Scientist: The target is a C-type lectin domain-containing protein from Agamidae, possibly a single domain of it: MEDEEGYMALKIRPREQNILNPQNQNAECRLCPVNWLLHKNKCYWISKEKQTWHKSLEDCREKHTQMLVIQSPEEKSFMWEMISEGQKLPWLGLRTTSSGRKWSWIDGSPVNDTTLQSLGPPESNSCGMLKNNQITSQACAALAEWICETEALLL

The starting design is a 76-residue minibinder: QFFTEEERRLIRRLPRLIRRLSRLVRRSNDEEDRRMFRRIVAKFEKFLREGASSLRFEMLIQAVEEQIEEIERRQQ

In silico complex, binder last:
Amino acid sequence: MEDEEGYMALKIRPREQNILNPQNQNAECRLCPVNWLLHKNKCYWISKEKQTWHKSLEDCREKHTQMLVIQSPEEKSFMWEMISEGQKLPWLGLRTTSSGRKWSWIDGSPVNDTTLQSLGPPESNSCGMLKNNQITSQACAALAEWICETEALLL
Amino acid sequence: QFFTEEERRLIRRLPRLIRRLSRLVRRSNDEEDRRMFRRIVAKFEKFLREGASSLRFEMLIQAVEEQIEEIERRQQ
Repeated sequence: MEDEEGYMALKIRPREQNILNPQNQNAECRLCPVNWLLHKNKCYWISKEKQTWHKSLEDCREKHTQMLVIQSPEEKSFMWEMISEGQKLPWLGLRTTSSGRKWSWIDGSPVNDTTLQSLGPPESNSCGMLKNNQITSQACAALAEWICETEALLL
Repeated sequence: QFFTEEERRLIRRLPRLIRRLSRLVRRSNDEEDRRMFRRIVAKFEKFLREGASSLRFEMLIQAVEEQIEEIERRQQ
């Protein structure tokens, strides 16, 4: 039975990790903060509240984390699967530059062509969100949920 | 490396917890317990050397506490 008061270590046990990967003699435990979702080597927190993009960014930074930067189509699909039941359309760490001429991830990662097509042409004060398994644009001043990410603690 | 007051508070908790874990690991016949202990110590040393956020120190504290509970359960 899942422990909802759960310490992150209760969700992921070191010996279970070793069993799942028996060929890796240096197999590590992957740990997330309590109530965060673990997927591969990342931890995700999904807000229950709505805020503007900028306040959402600040919240992630105050948690010592980063607003989600999607690094693969698999990560996008995983996240959509996790949020679709709640009908959330969360902010991602993606915005137009101050000139309004270019889309940019907050960590400087490149924005690939597929993502650019779903976003459409960049406009001033536009931010990225996840909707229907696509990365779409919305005015940054709109209210939406948001997703923070951090690296899992590898032990 | 310079740490904030919040980080220093968490850093001060870790040596006590690590000493407690060390005693349990020395009594353990499970080599995986010793391997995990070495990884915990290495991670703490890395955090001190390179810096880490309060979140990282909290996650490490939680990992140490969980390992202590796991070993204590097996020894009782």

Where does it sit?

Colleague: Mainly on the target's C-terminal stretch, T150 to L155, with further contacts around Q25 to P33, at H64 and at L10. Binder helix 2 lays M36, R39, I40 and K43 against target L155, while binder K43, F47, R56, M59 and L60 surround target L153. Binder S53 and S54, leading into helix 3, meet target H64. Every structure and outcome here comes from a prediction model, with no binding measured.

Scientist: Each round is compared with the parent, the best design so far. What does S54P do?

Colleague: It is predicted to be beneficial and is carried forward. The serine hydrogen-bonds to target H64, whereas proline packs against it, and binder Q62 picks up target M8. Proline often suits the start of a helix, so it may steady helix 3 while giving the histidine ring a nonpolar surface.

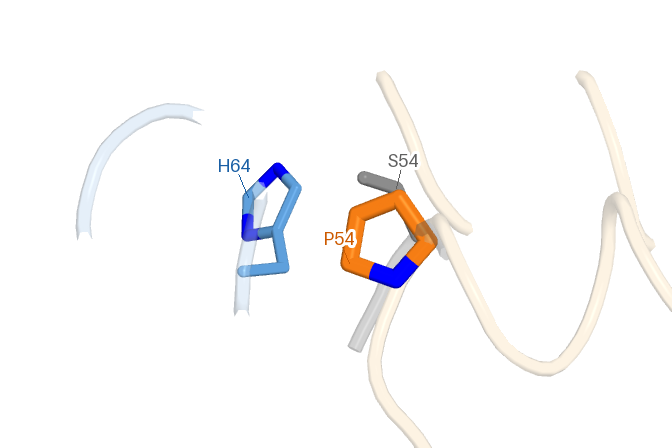
S54P beside target H64, with the old side chain gray, the new one orange and target residues blue. Here and below, any dashes link polar atoms that lie close in one sampled model; the text counts only contacts that most of the models share.

Scientist: What about F47E with L55I?

Colleague: The pair ranks far lower. Phenylalanine in helix 2 packs against target L153, which glutamate only grazes. In helix 3, position 55 trades target T150 for P33. The binder shifts, and its E7 hydrogen-bonds to target H64. Replacing a nonpolar ring with a charge beside a leucine is a plausible cost, but neither mutation is tested alone.

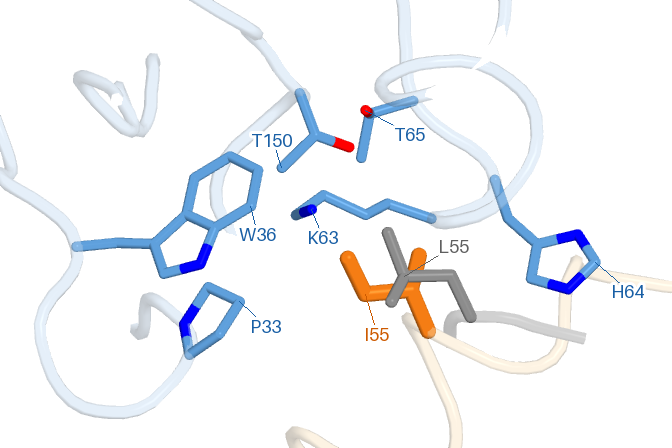
L55I with target P33, W36, K63, H64, T65 and T150.

Scientist: And R39F with R56M?

Colleague: That is predicted to be strongly deleterious. In the parent, R39 hydrogen-bonds to the backbone of target Q25 and A27 and rests on N26 and L155. R56 bonds to the backbone of target E151 and A152 and lies against L153. Neither replacement side chain can donate those bonds, which may be why the model cannot place this variant reliably.

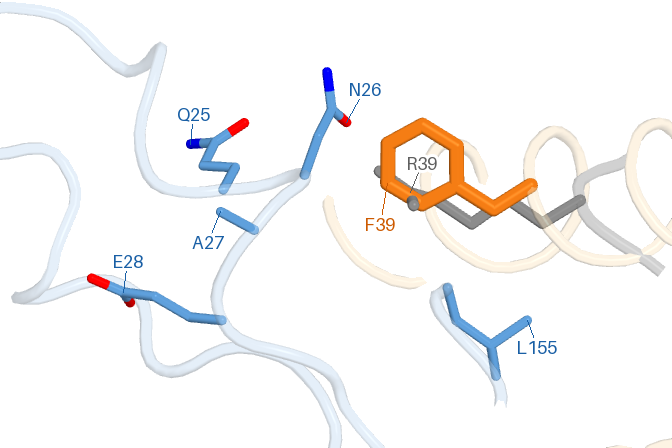
R39F with target Q25, N26, A27, E28 and L155.

Scientist: How do E32S and E66M fare?

Colleague: They rank higher, and both join the parent. Position 32 in helix 2 has no lasting target contact either way. In helix 3, E66 packs along target M8 to L10 and bonds to the L10 backbone, while methionine merely brushes N18. The pose moves, with binder L55 gaining target P33 and Q62 losing M8. These contacts don't explain the gain, though removing two negative charges might suit a target with many acidic residues.

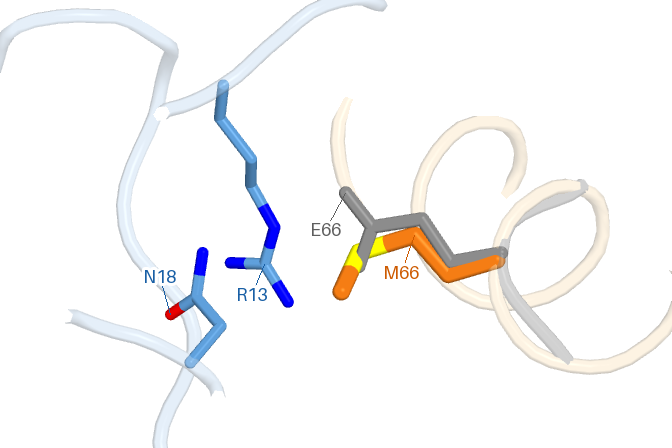
E66M with target R13 and N18, the old binder laid onto the new pose.

Scientist: What happens with R56M and A63M?

Colleague: The design ranks far lower. M56 loses the hydrogen bond to the target E151 backbone and most of the packing on L153. Farther along helix 3, M63 packs on target L31 and L155, which alanine scarcely reaches, and the binder moves. The extra bulk might push the helix out of place, but its effect can't be separated from the loss of arginine.

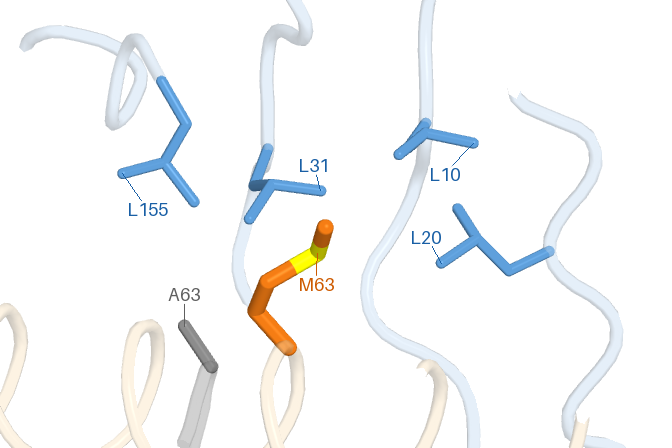
A63M with target L10, L20, L31 and L155.

Scientist: What does E31P do?

Colleague: It is predicted to be neutral, so the parent stays. Neither residue holds a contact with the target, and proline is probably tolerated because this is the beginning of helix 2. Binder L55 lets go of target P33 without evident cost.

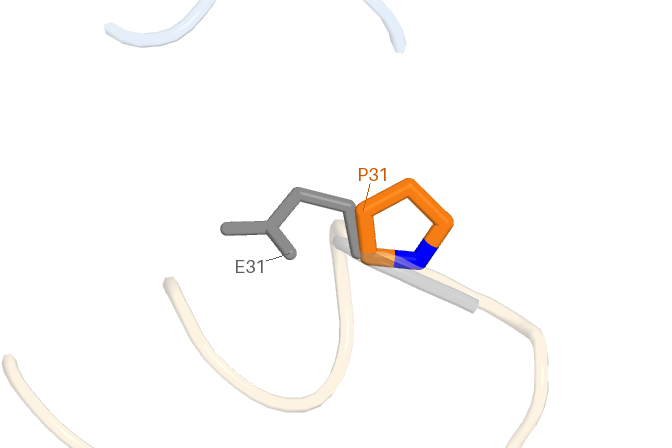
E31P, the old binder laid onto the new pose, with no target residue close enough to draw.

Scientist: And S53H together with R56S?

Colleague: They are predicted to be strongly deleterious. The parent's loop residue S53 sits against target H64, and R56 engages the E151 backbone and L153; the variant has no dependable placement. Histidine may crowd the loop, and serine is probably too short to do arginine's work. Either could contribute.

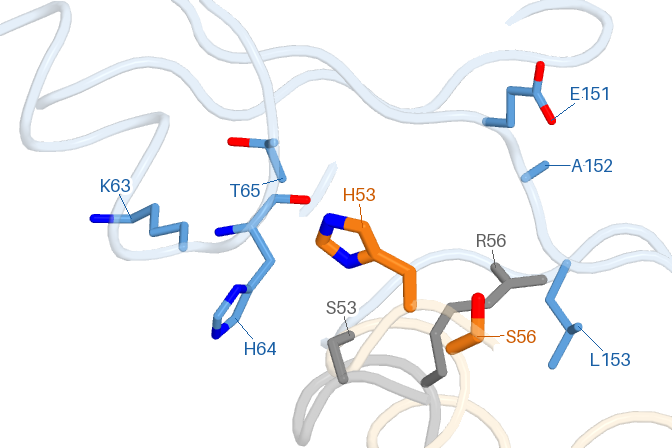
R56S and S53H with target K63, H64, T65, E151, A152 and L153.

Scientist: What about R13I and L55V?

Colleague: That combination ranks lower. Position 13 in helix 1 makes no stable target contact before or after. L55 packs on target P33 and T150, whereas valine meets H64 instead, and binder R56 adds a bond to the target A152 backbone. Leucine may fit better than a residue branched close to the backbone. That would agree with the L55I round, although both include a second mutation.

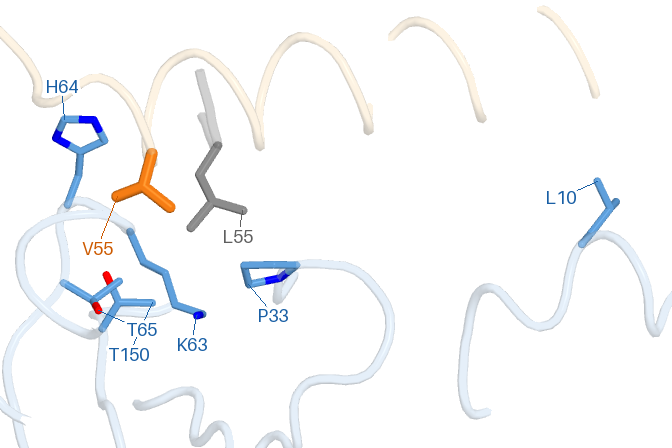
L55V with target L10, P33, K63, H64, T65 and T150.

Scientist: How about R13Q, S53V and P54G?

Colleague: Together they rank far lower, and the model settles on no trustworthy pose. Binder R13 has no regular target partner to lose, but S53 and P54 both pack on target H64. Glycine removes the proline ring and loosens the backbone, while valine lacks a polar group that could cap helix 3. I suspect this junction, without being able to single out a mutation.

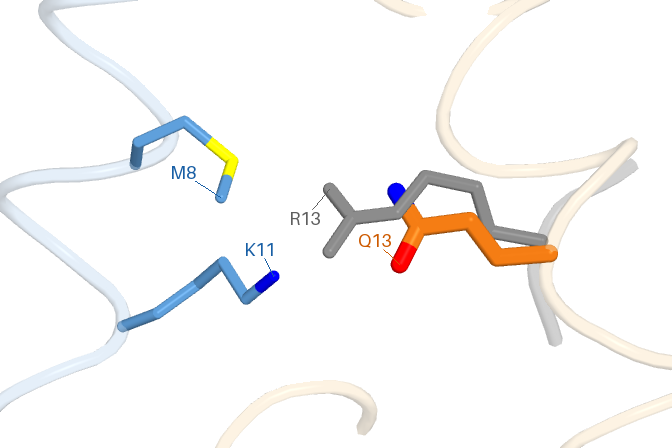
R13Q with target M8 and K11, the variant laid onto the earlier design's pose.

Scientist: What comes of K43Y with A63V?

Colleague: The prediction is strongly deleterious, with the binder's position left uncertain. K43 in helix 2 lays its carbon chain on target L153 and L155 and hydrogen-bonds to the L154 backbone, an arrangement a stiff tyrosine ring would struggle to copy. Valine also adds bulk where binder A63 lightly meets target L31 and L155, so either could be responsible.

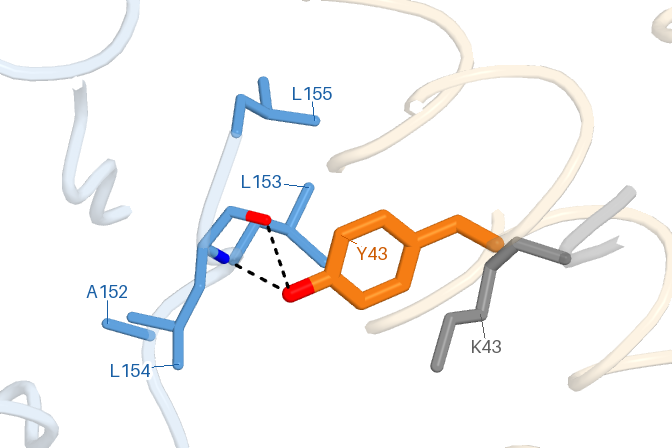
K43Y with target A152, L153, L154 and L155.

Scientist: What about S53N, M59L and E72K?

Colleague: The three are predicted to be beneficial and become part of the parent. N53 keeps serine's packing on target H64 and adds a hydrogen bond to its backbone. L59 in helix 3 retains target C32, P33 and L153, exchanging A152 for L31. Position 72 stays out of contact, and binder L55 loses target P33. An extra polar anchor and a less flexible hydrophobic side chain could both help, as could the charge change; the credit belongs to the set.

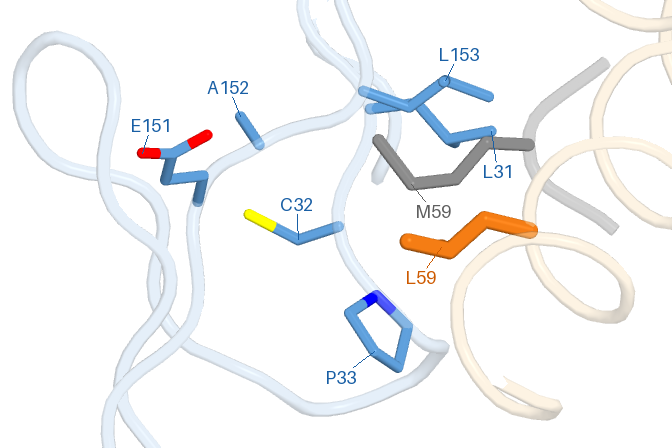
M59L with target L31, C32, P33, E151, A152 and L153.

Scientist: And M36V, R39M and M66Y?

Colleague: This variant ranks far lower. V36 leaves target L155 for L20. M39 still packs on L155 but lacks arginine's bonds to the A27 and L155 backbone, and Y66 loses methionine's faint touch on target L31. As the pose changes, binder L59 loses its packing on target C32, and Q62 loses a bond the parent makes to that residue's backbone. Loosening helix 2 around L155 may unsettle helix 3 as well.

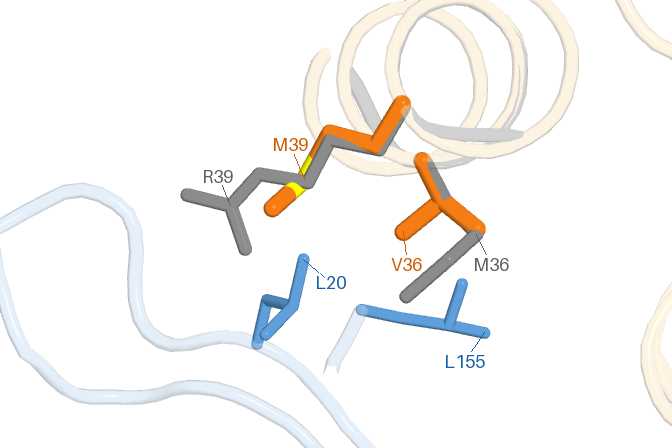
R39M and M36V with target L20 and L155, the old binder laid onto the new pose.

Scientist: What do R35E and R56Q do?

Colleague: They are predicted to be neutral and are not kept. R35 in helix 2 packs on target Q25 and bonds to its backbone, while glutamate hardly reaches it. Q56 holds neither target E151 nor L153, the pose shifts, and binder N53 loses its bond to target H64. The contacts don't explain why so much loss is tolerated, but neither arginine appears indispensable.

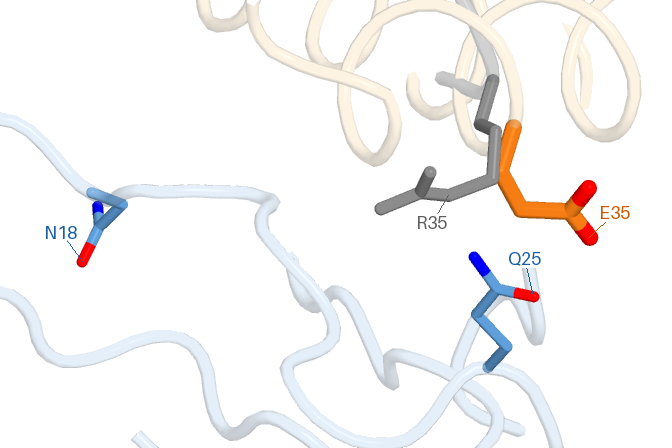
R35E with target N18 and Q25.

Scientist: How do R35K, K43E and N53H compare?

Colleague: They rank far lower, with no convincing pose. The original residues engage target Q25, L153 to L155, and H64, respectively. Since position 35 accepts glutamate in the previous round, the other mutations are likelier causes. E43 cannot donate lysine's hydrogen bond and brings negative charge near the target's C-terminus, while H53 may fit poorly against target H64.

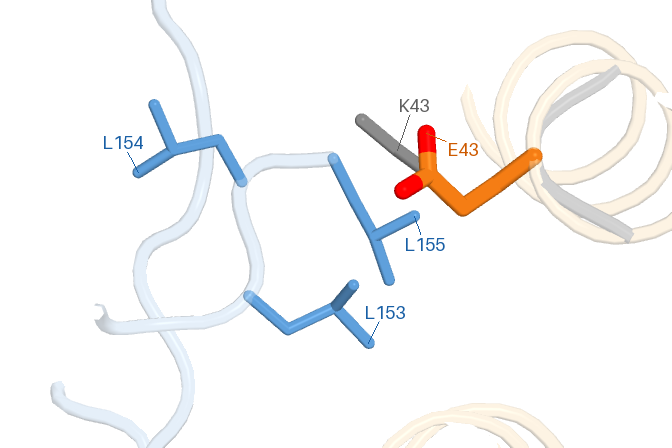
K43E with target L153, L154 and L155, the variant laid onto the earlier design's pose.

Scientist: What about R56E alone?

Colleague: It is predicted to be deleterious. Glutamate gives up the bond to the target E151 backbone and the packing on L153, the binder shifts, and N53 loses its bond to target H64. The Q56 variant sheds the same contacts yet holds its rank, so negative charge near target E151 may be the difference. That comparison is imperfect, because it also carries R35E.

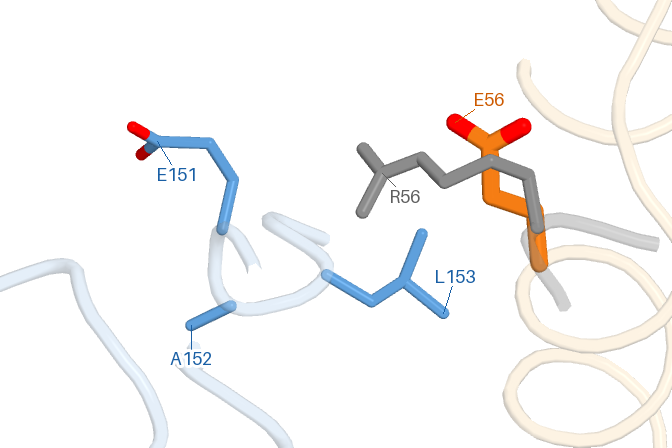
R56E with target E151, A152 and L153.

Scientist: And R39E?

Colleague: It ranks lower. Glutamate still packs on target L155 but loses the backbone bonds to A27 and L155. In the altered pose, binder R35 stops packing on target Q25 and L55 regains P33. Packing alone seems insufficient here: the site appears to want a hydrogen-bond donor, which the phenylalanine and methionine tried earlier also lack.

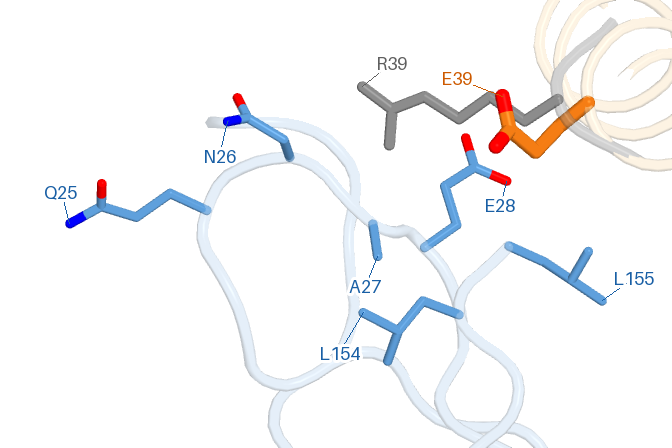
R39E with target Q25, N26, A27, E28, L154 and L155.

Scientist: What does L60D do?

Colleague: It is predicted to be strongly deleterious on its own. L60 in helix 3 packs against target L153, and with aspartate the model finds no reliable complex. A short, charged side chain is probably costly to bury in this hydrophobic cluster, and it may weaken the helix too.

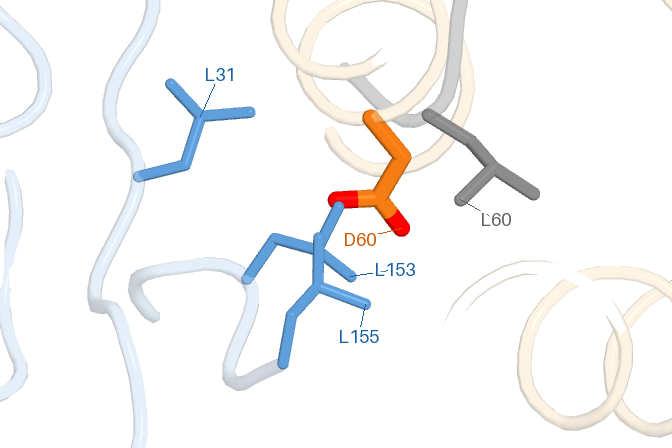
L60D with target L31, L153 and L155, the variant laid onto the earlier design's pose.

Scientist: What about R13Q, E70K and Q75L?

Colleague: The result is predicted to be neutral, leaving the parent in place. None of these positions, in helices 1 and 3, keeps a target contact before or after, yet the pose shifts. Binder R35 trades its packing on target Q25 for packing and a salt bridge with E28, which R39 also touches. R39 loses its bond to the target L155 backbone, and Q62 its bond to C32. The gains and losses may simply cancel.

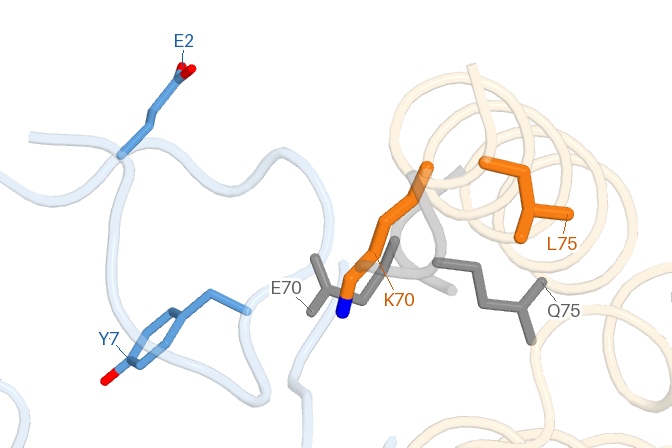
E70K and Q75L with target E2 and Y7.

Scientist: Which design is best overall?

Colleague: The one carrying E32S, S53N, S54P, M59L, E66M and E72K. It ranks far higher than the start, and its interface is predicted with confidence: QFFTEEERRLIRRLPRLIRRLSRLVRRSNDESDRRMFRRIVAKFEKFLREGANPLRFELLIQAVEMQIEEIKRRQQ

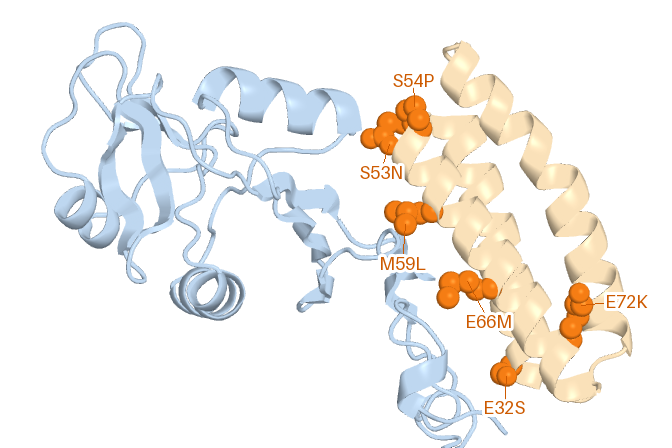
The whole final complex, with the target pale blue, the binder pale orange and side chains that differ from the start as orange spheres.

Scientist: So what does this target want from a binder?

Colleague: The predictions favor nonpolar cover for target L153 and L155, supplied by binder M36, I40, F47, L59 and L60, with the clearest evidence at L60. Around that, they favor long side chains that both pack and donate hydrogen bonds to the target backbone: R39, K43 and, less strictly, R56. At target H64 they favor proline at binder position 54, and the best design pairs it with N53 and keeps L55 against target T150. Binder R35 and Q62 add contacts at the edge, though both seem negotiable.

The clearest things to avoid are acidic residues at binder positions 39, 56 and 60, each predicted to be deleterious alone. With less certainty, because they appear only in combinations, the predictions also disfavor glutamate at 43 or 47, nonpolar replacements at 39 or 56, histidine at 53, valine or isoleucine at 55, and anything larger than alanine at 63.